Client: The target is the KinB signaling pathway activation protein from Bacillaceae: MNNVASFSEKRREKQLTYERKLLRNLSIDELRKSVLRHMKTVGVGIFGEDGLEEACFDIAIEAYLNGGEYSRFILYGETLAMIKERCYEDRSHFINTLYNFWLYWDYGQKLIEEKPTYEACEIFVNHWWSRGFKEGEQRYKLRLH

The starting antibody Fv is: VH: QVQLQESGPGLVKPSETLSLTCTVSGFSADTYDWHWVRQAPGKGLEWLGVIYPLERTTYNTPFTSRLTISVDTSKNQFSLKLSSVTAADTAVYYCARLDEPYDDHWGQGTLVTVSS VL: EIVLTQSPDFQSVTPKEKVTITCRASQSVPEFLHWYQQKPDQSPKLLIKHISESVSGIPSRFSGSGSGTDFTLTINSLEAEDAATYYCQQDFSLRLTFGQGTKLEIK

In silico complex, binder last:
């Protein structure tokens, strides 16, 4: 019998429980306002498109959960600068995924925005990553008491 | 209690660098967007720039060549440096947190006079 | 740059009267239009967020309305303590801007 499978199942359940707790503090209204504010530079007339808005929500939620996961490195004594380096590939993946989706969507409407669009994606992803990090950090501090 | 407090020299000579620090209490300086806003005597509010978490910055266009905003997480502070100042840079300088939906926070402001 | 133009620049008003201040944006700012009050020698204070959303601790006589590019701050029964300068502010752009301000004085 392989204990590796049982150990992996327990780790996944603990991760899912943690993610549910982080998501309790996530407001759909805040997500919508954030998408409207940060994604306005994607193009004319995109506001209110279900497909693009949902993709932005998915990325925001992934970034939020990722930030919450990485916040535990505070317990290991790491600085934010060290944690920033650890999460670089994950954050870059979220940013590039959103930017490439945005380019694909914008190309279909024959409206292309360049550098400010990538900057907006970067700010959006980092905003939600930091929100998750803050929530995760607060949660870990409470558990240490 | 959340507090922001500006500090720095009240008098700066023309062509020199204006340097201000905002000390944050009640919040971590590395998890919010932090803004600098100034107000020349008798004039309106002028947004200068913001530092985001993970130290990304955005500056108001006229200041992009002269302005630096930075954060020191070990001291829970963020800072403004404005190079090559002139009398037109005389103003009250505010540090602020503006992006929270229900709790804007402003420092008391500090007057910086640029004079020979 | 999104320019916000307020009207009027200055208004002298009688207590208990209704006061309106307008803000026009040079381009659409959807719901990202906010109002601030600044009393003499004080820091600005948020009055209304997202066009019309109330802010905790702000008297109900302050209300906001508008859409797109045209916005209004209303004070429904002016009090003496409302003598201040009022600013609209947008954060739809990555570069925030303020209106030029509207100064209210009490007659």
């Amino acid at each position: 019998m392989n204990n590796v499978a049982s150990f992996s199942e327990k780790r996944r359940e603990k991760q899912l429980t943690y993610e549910r707790k982080l998501l309790r503090n996530l407001s759909i209204d805040e997500l919508r306002k954030s998408v409207l504010r940060h994604m306005k530079t994607v193009g004319v007339g995109i506001f209110g498109e279900d497909g693009l808005e949902e993709a932005c929500f998915d990325i925001a939620i992934e970034a939020y959960l990722n930030g919450g996961e990485y916040s535990r490195f505070i317990l290991y004594g790491e600085t934010l600068a060290m944690i920033k380096e650890r999460c670089y590939e994950d954050r870059s993946h979220f940013i590039n995924t959103l930017y490439n989706f945005w380019l694909y969507w914008d190309y279909g409407q024959k409206l292309i925005e360049e550098k400010p669009t990538y900057e907006a994606c970067e700010i959006f992803v980092n905003h939600w990553w930091s929100r998750g990090f803050k929530e995760g950090e607060q949660r870990y501090k409470l558990r240490l008491h | 209690q959340v507090q922001l407090q500006e500090s720095g020299p009240g008098l700066v000579k023309p062509s020199e660098t204006l340097s201000l620090t905002c000390t944050v209490s009640g919040f971590s300086a590395d998890t919010y967007d932090w803004h600098w806003v100034r107000q020349a005597p008798g004039k309106g509010l002028e947004w200068l720039g913001v530092i985001y978490p993970l130290e990304r910055t955005t500056y108001n266009t006229p200041f992009t060549s002269r302005l630096t905003i930075s954060v020191d997480t070990s001291k829970n502070q963020f800072s403004l440096k404005l190079s090559s100042v002139t009398a037109a840079d005389t103003a009250v300088y505010y540090c602020a947190r503006l992006d929270e939906p229900y709790d804007d926070h402003w420092g008391q402001g500090t007057l910086v006079t640029v004079s020979s | 740059e999104i320019v916000l133009t307020q009207s009027p620049d200055f208004q002298s008003v009688t207590p208990k009267e209704k006061v309106t201040i307008t803000c026009r944006a040079s381009q659409s700012v959807p719901e990202f239009l906010h109002w601030y009050q600044q009393k003499p020698d004080q820091s600005p204070k948020l009055l209304i967020k997202h066009i019309s959303e109330s802010v905790s601790g702000i008297p109900s006589r302050f209300s906001g309305s508008g859409s797109g590019t045209d916005f209004t701050l209303t004070i429904n029964s002016l009090e003496a303590e409302d003598a201040a300068t009022y600013y609209c502010q947008q954060d739809f752009s990555l570069r925030l801007t303020f209106g030029q301000g509207t100064k209210l004085e009490i007659k």

Consultant: The structures and outcomes I describe are computed predictions, not measurements, and real binding may differ.

Client: Numbering sequentially along the heavy chain (HC), light chain (LC) and target, how would HC Arg56Met change the interaction?

Consultant: Little change is predicted, so the starting design remains the running best. In CDR-H2, arginine forms salt bridges with the target's Glu119 and Glu122. Methionine touches both and adds Ile123, but carries no charge. The pose shifts too, separating HC Tyr32 from target Lys134. New nonpolar contact may offset these losses.

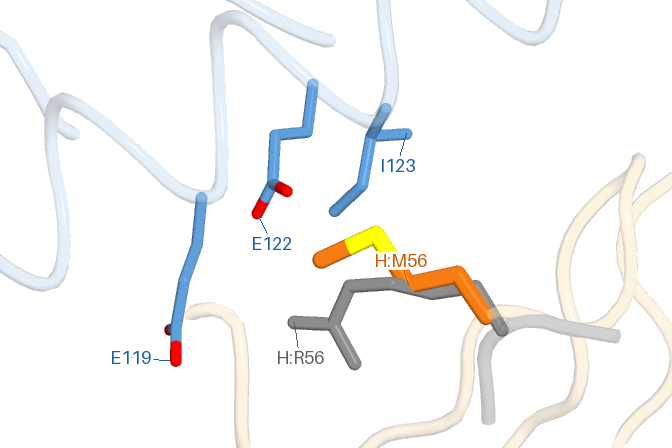
HC Arg56Met, with the old side chain gray, the new one orange, and target Glu119, Glu122 and Ile123 blue. Only one of the repeated predictions is pictured each time, with dashes for its possible hydrogen bonds; the description keeps to bonds found in a majority of the models.

Client: I'd like your opinion on whether HC Leu54Phe pushes affinity up or down.

Consultant: Far up, by prediction, making this the running best. This CDR-H2 leucine sits among the target's Lys84, Arg91, Asn126 and Trp129. Phenylalanine keeps those neighbours and also reaches Cys87. Its larger, flat ring probably fills the pocket better, and suits a lining of tryptophan and long, positively charged side chains.

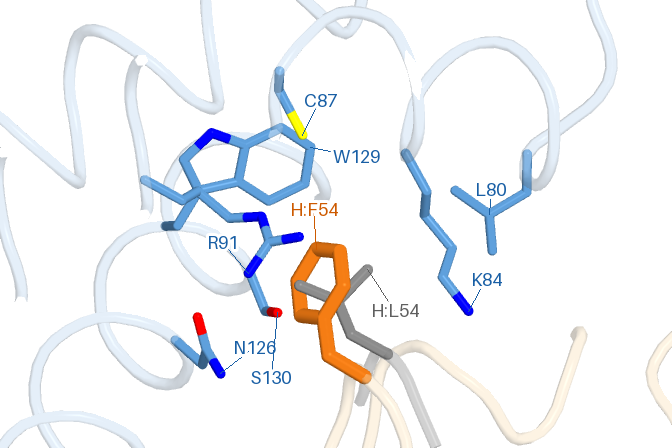
HC Leu54Phe among target Lys84, Cys87, Arg91, Asn126 and Trp129.

Client: Would the antibody bind better or worse after LC Pro30Tyr?

Consultant: Worse, the prediction suggests, so the running best stands. Proline in CDR-L1 rests against the target's Leu36, whereas tyrosine meets Val44 instead. Giving up the leucine contact or proline's restraint on the loop may be costly in this setting.

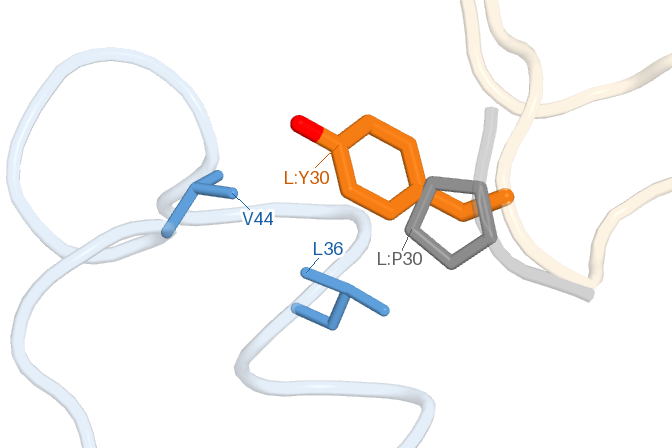
LC Pro30Tyr with target Leu36 and Val44.

Client: How would HC Tyr32Gln + LC Phe32Tyr change the interaction?

Consultant: They are expected to weaken it greatly, and neither is kept. In CDR-H1, tyrosine lies against the target's Lys134, which glutamine only grazes. In CDR-L1, the new tyrosine retains target Lys33 and Arg37 and hydrogen-bonds to the Lys33 backbone, but loses Leu36, as does LC Pro30. Poorer packing may explain the drop, though this step cannot separate the two mutations.

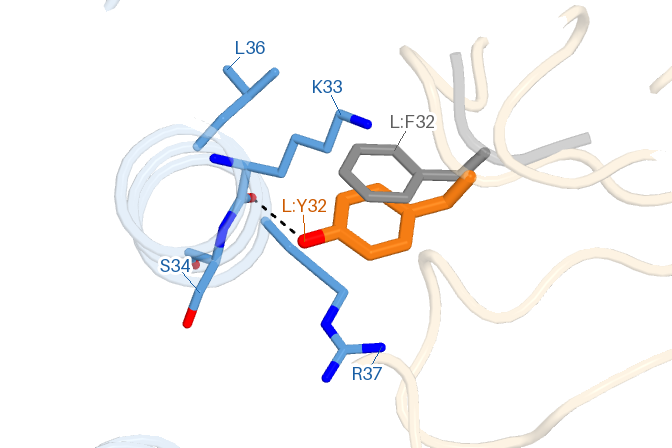
LC Phe32Tyr beside target Lys33, Leu36 and Arg37.

Client: Does HC Phe54Gln push affinity up or down?

Consultant: Sharply down in the prediction, so phenylalanine stays. No reliable bound arrangement emerges, leaving no new contacts to interpret. A flexible, polar amide is presumably a poor substitute for the ring beside the target's Cys87 and Trp129.

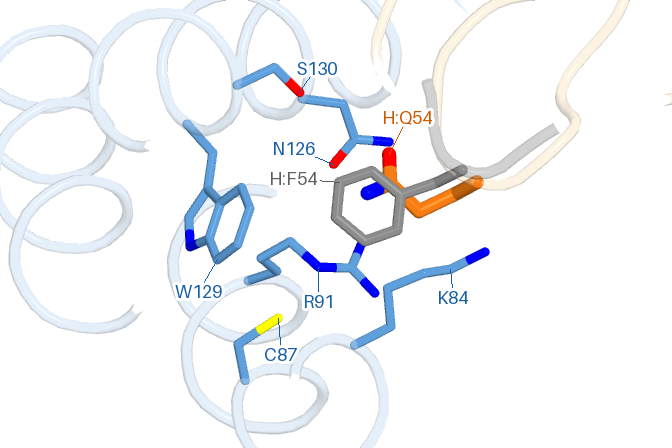
HC Phe54Gln laid onto the earlier design's pose, with target Lys84, Cys87, Arg91 and Trp129.

Client: Would binding be better or worse after HC Phe54Trp + LC Phe92Arg?

Consultant: Much worse, as modelled, and both are dropped. The antibody cannot be placed on the target with confidence. Tryptophan may be too bulky for the HC Phe54 pocket. In CDR-L3, arginine would put a positive charge where phenylalanine meets the target's Leu36, Arg37 and Lys40, possibly causing repulsion. Either or both could be responsible.

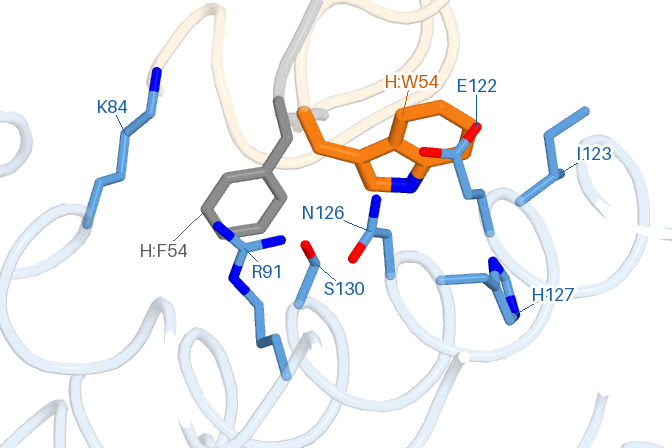
HC Phe54Trp superimposed on the earlier design's pose, with target Lys84, Arg91, Glu122 and Asn126.

Client: What would HC Thr31Leu + LC Pro30Tyr do to the interaction?

Consultant: They are predicted to strengthen it, and both enter the running best. Threonine in CDR-H1 touches the target's Phe133 and Lys134, with a backbone hydrogen bond to the latter. Leucine spreads across Leu80, Trp129, Ser130 and Phe133, a largely hydrophobic patch. LC Tyr30 this time preserves the contact with target Leu36. Since that mutation alone was unfavorable, HC Leu31 probably drives the gain.

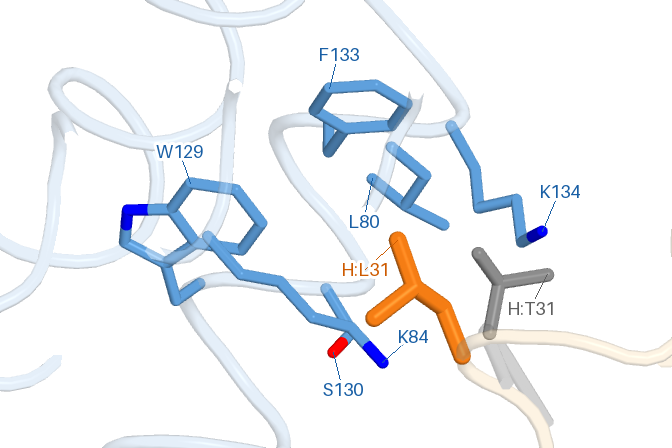
HC Thr31Leu with target Leu80, Trp129, Ser130, Phe133 and Lys134.

Client: In your opinion, does LC Asp91Trp move affinity up or down?

Consultant: Neither direction, it seems from the prediction, so aspartate stays. Both residues make a backbone hydrogen bond from CDR-L3 to the target's Arg37, which may explain the tolerance for such different side chains. Tryptophan also leans on that arginine, without evident benefit.

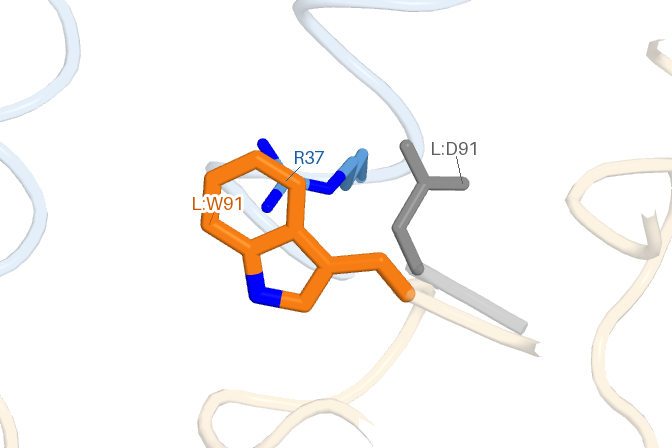
LC Asp91Trp beside target Arg37.

Client: Would the antibody bind better or worse with LC Phe92Ala?

Consultant: Neither; predicted binding is similar, and the running best is unchanged. Phenylalanine lies against the target's Leu36, Arg37 and Lys40, while alanine only brushes Leu36, Arg37 and Thr41. LC Tyr30 picks up target Lys40, perhaps compensating. A ring can look well seated and still be dispensable.

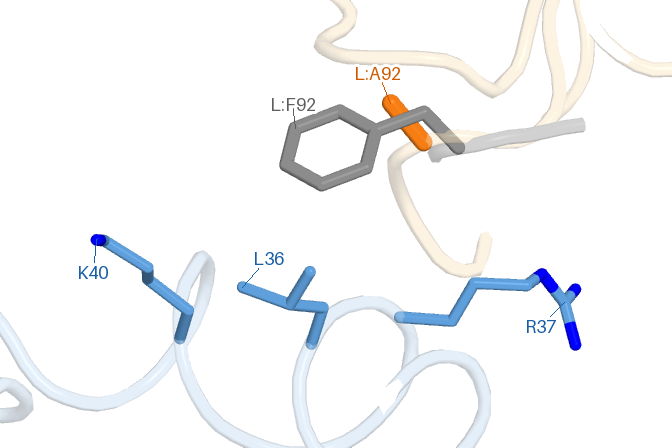
LC Phe92Ala with target Leu36, Arg37 and Lys40.

Client: How would HC Pro53Tyr alter the interaction?

Consultant: It is expected to weaken it, so proline remains. This CDR-H2 proline touches the target's Ser130. Tyrosine adds Lys84, Asn126 and Trp129, and hydrogen-bonds to Asn126. However, HC Phe54 loses target Lys84, Arg91 and Trp129 and moves toward Glu122 and Ile123. The tyrosine seems to crowd its neighbour out of the pocket, costing more than it contributes.

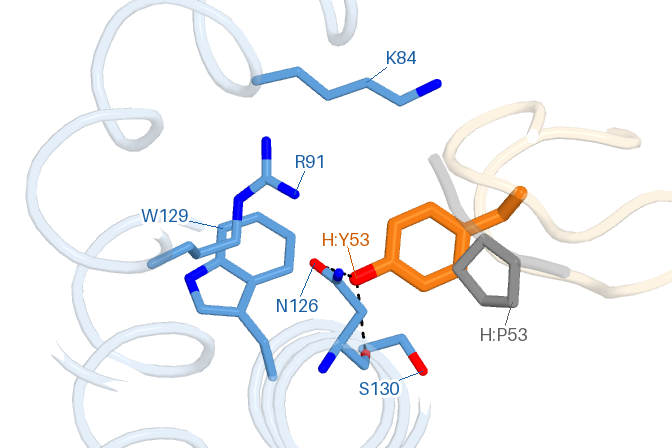
HC Pro53Tyr among target Lys84, Asn126, Trp129 and Ser130.

Client: Which way does LC Glu53Phe push affinity?

Consultant: Neither way, as computed, and glutamate is retained. Its salt bridge from CDR-L2 to the target's Lys33 disappears, and phenylalanine finds no lasting partner. That charge pair apparently adds little, as is common when water competes for the charges.

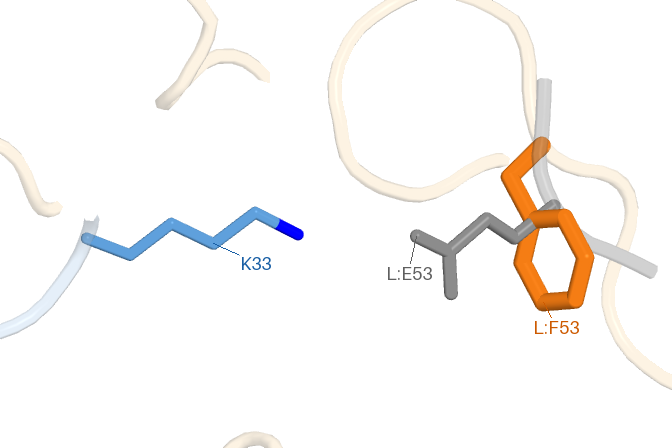
LC Glu53Phe with target Lys33.

Client: Is binding better or worse after HC Tyr52His?

Consultant: Better, according to the prediction, and this becomes the running best. Both CDR-H2 rings rest on the target's Ile123, so the local contacts don't explain the gain. Farther away, LC Tyr30 gains target Lys40 and LC His50 hydrogen-bonds to target Lys33, while LC Phe32 and LC Phe92 leave target Leu36. The smaller ring might let the antibody settle differently.

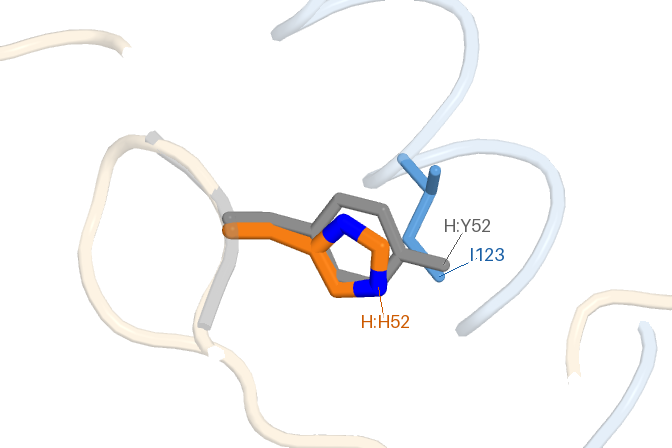
HC Tyr52His beside target Ile123.

Client: How would HC Phe54Ile affect the interaction?

Consultant: It would weaken the modelled interaction, so phenylalanine is kept. Isoleucine still meets the target's Lys84, Arg91 and Asn126, but misses Cys87 and Trp129. Hydrophobicity alone seems insufficient: the shorter, branched side chain lacks the ring's reach.

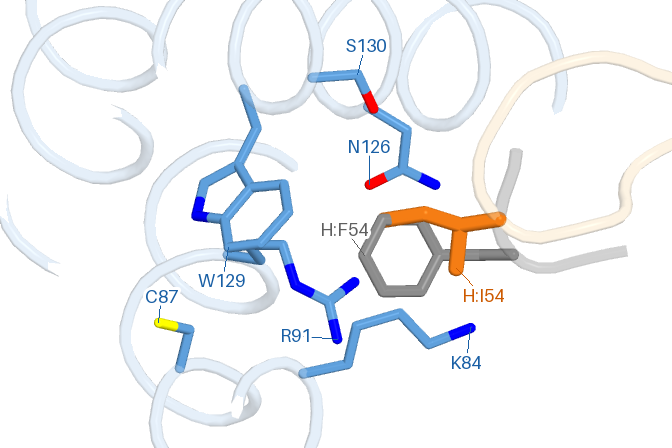
HC Phe54Ile with target Lys84, Cys87, Arg91, Asn126 and Trp129.

Client: What is your view on whether HC Tyr32Phe raises or lowers affinity?

Consultant: Predicted affinity stays about level, and tyrosine remains. Either ring lies against the target's Lys134, suggesting that the hydroxyl matters little here. A new hydrogen bond between HC Tyr102 and target Arg131 brings no clear advantage.

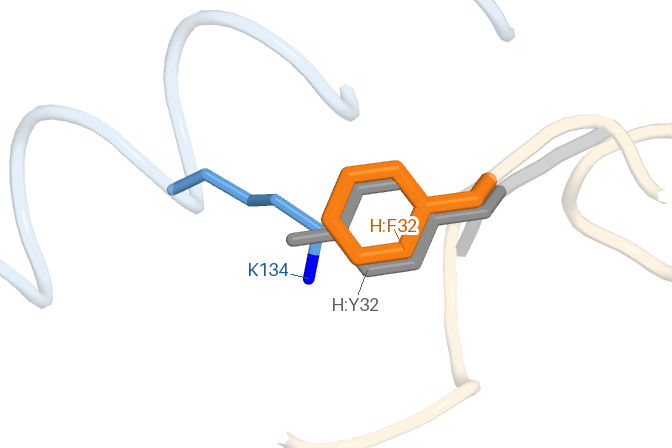
HC Tyr32Phe beside target Lys134.

Client: Would the antibody bind better or worse after LC Phe92Met?

Consultant: Neither; binding is expected to be similar, so the running best holds. Methionine keeps the target's Arg37 and Lys40 but loses Thr41, while LC Phe32 regains target Leu36. As with alanine, the position appears undemanding.

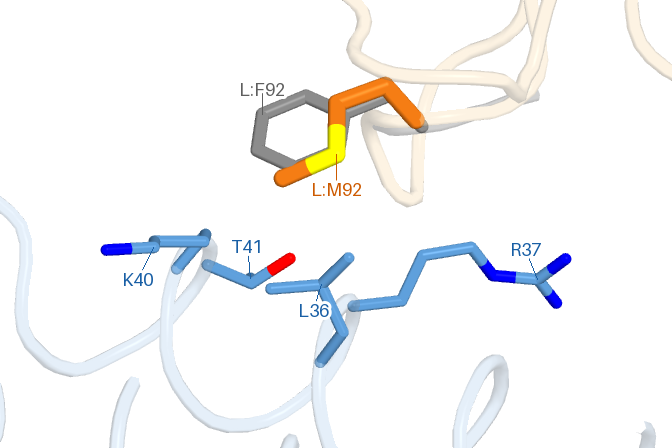
LC Phe92Met with target Leu36, Arg37, Lys40 and Thr41.

Client: How would LC Tyr30Trp change the interaction?

Consultant: It likely wouldn't, going by the prediction, and tyrosine stays. Both rings contact the target's Leu36 and Lys40, so the extra bulk finds no new partner.

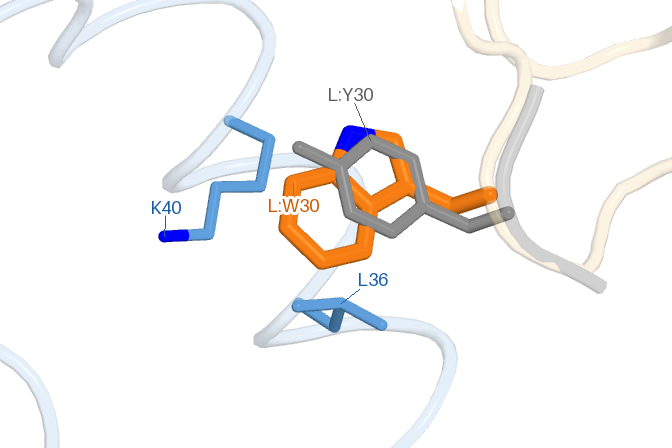
LC Tyr30Trp with target Leu36 and Lys40.

Client: Which design is best overall?

Consultant: The one carrying HC Thr31Leu + HC Tyr52His + HC Leu54Phe + LC Pro30Tyr, predicted to bind far better than the start: VH: QVQLQESGPGLVKPSETLSLTCTVSGFSADLYDWHWVRQAPGKGLEWLGVIHPFERTTYNTPFTSRLTISVDTSKNQFSLKLSSVTAADTAVYYCARLDEPYDDHWGQGTLVTVSS VL: EIVLTQSPDFQSVTPKEKVTITCRASQSVYEFLHWYQQKPDQSPKLLIKHISESVSGIPSRFSGSGSGTDFTLTINSLEAEDAATYYCQQDFSLRLTFGQGTKLEIK

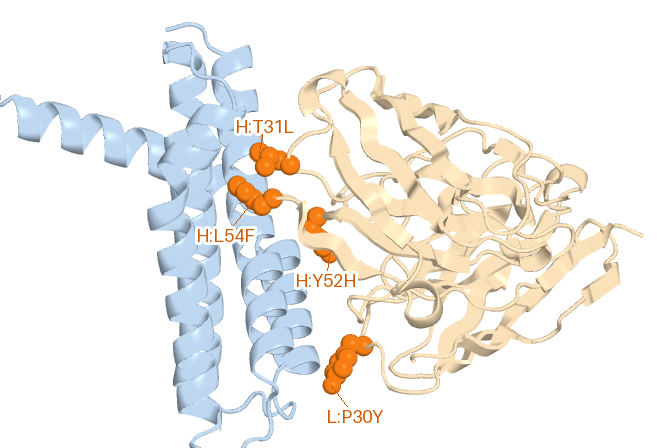
The whole final complex, with the target pale blue, the antibody pale orange, and side chains that differ from the start as orange spheres.

Client: What does this target want from a binder?

Consultant: Above all, the predictions favor phenylalanine at HC 54, in the target pocket formed by Lys84, Cys87, Arg91, Asn126 and Trp129. Around it, they favor hydrophobic leucine at HC 31 against target Leu80 and Phe133, histidine at HC 52 on target Ile123, and compact proline at HC 53.

The light chain covers the target's helix from Arg32 to Thr41 and looks more tolerant. LC 91 accepts tryptophan, LC 92 accepts alanine or methionine, and LC 30 accepts tyrosine or tryptophan alongside HC Leu31. The salt bridges from HC Arg56 and LC Glu53 each appear replaceable, and either tyrosine or phenylalanine serves at HC 32.

The predictions argue against leucine, isoleucine or glutamine at HC 54, a competing ring at HC 53, and LC Pro30Tyr without HC Leu31. They also disfavor HC Tyr32Gln + LC Phe32Tyr and HC Phe54Trp + LC Phe92Arg, judged only as pairs. They favor filling the pocket, then adding hydrophobic contact nearby without dislodging its ring.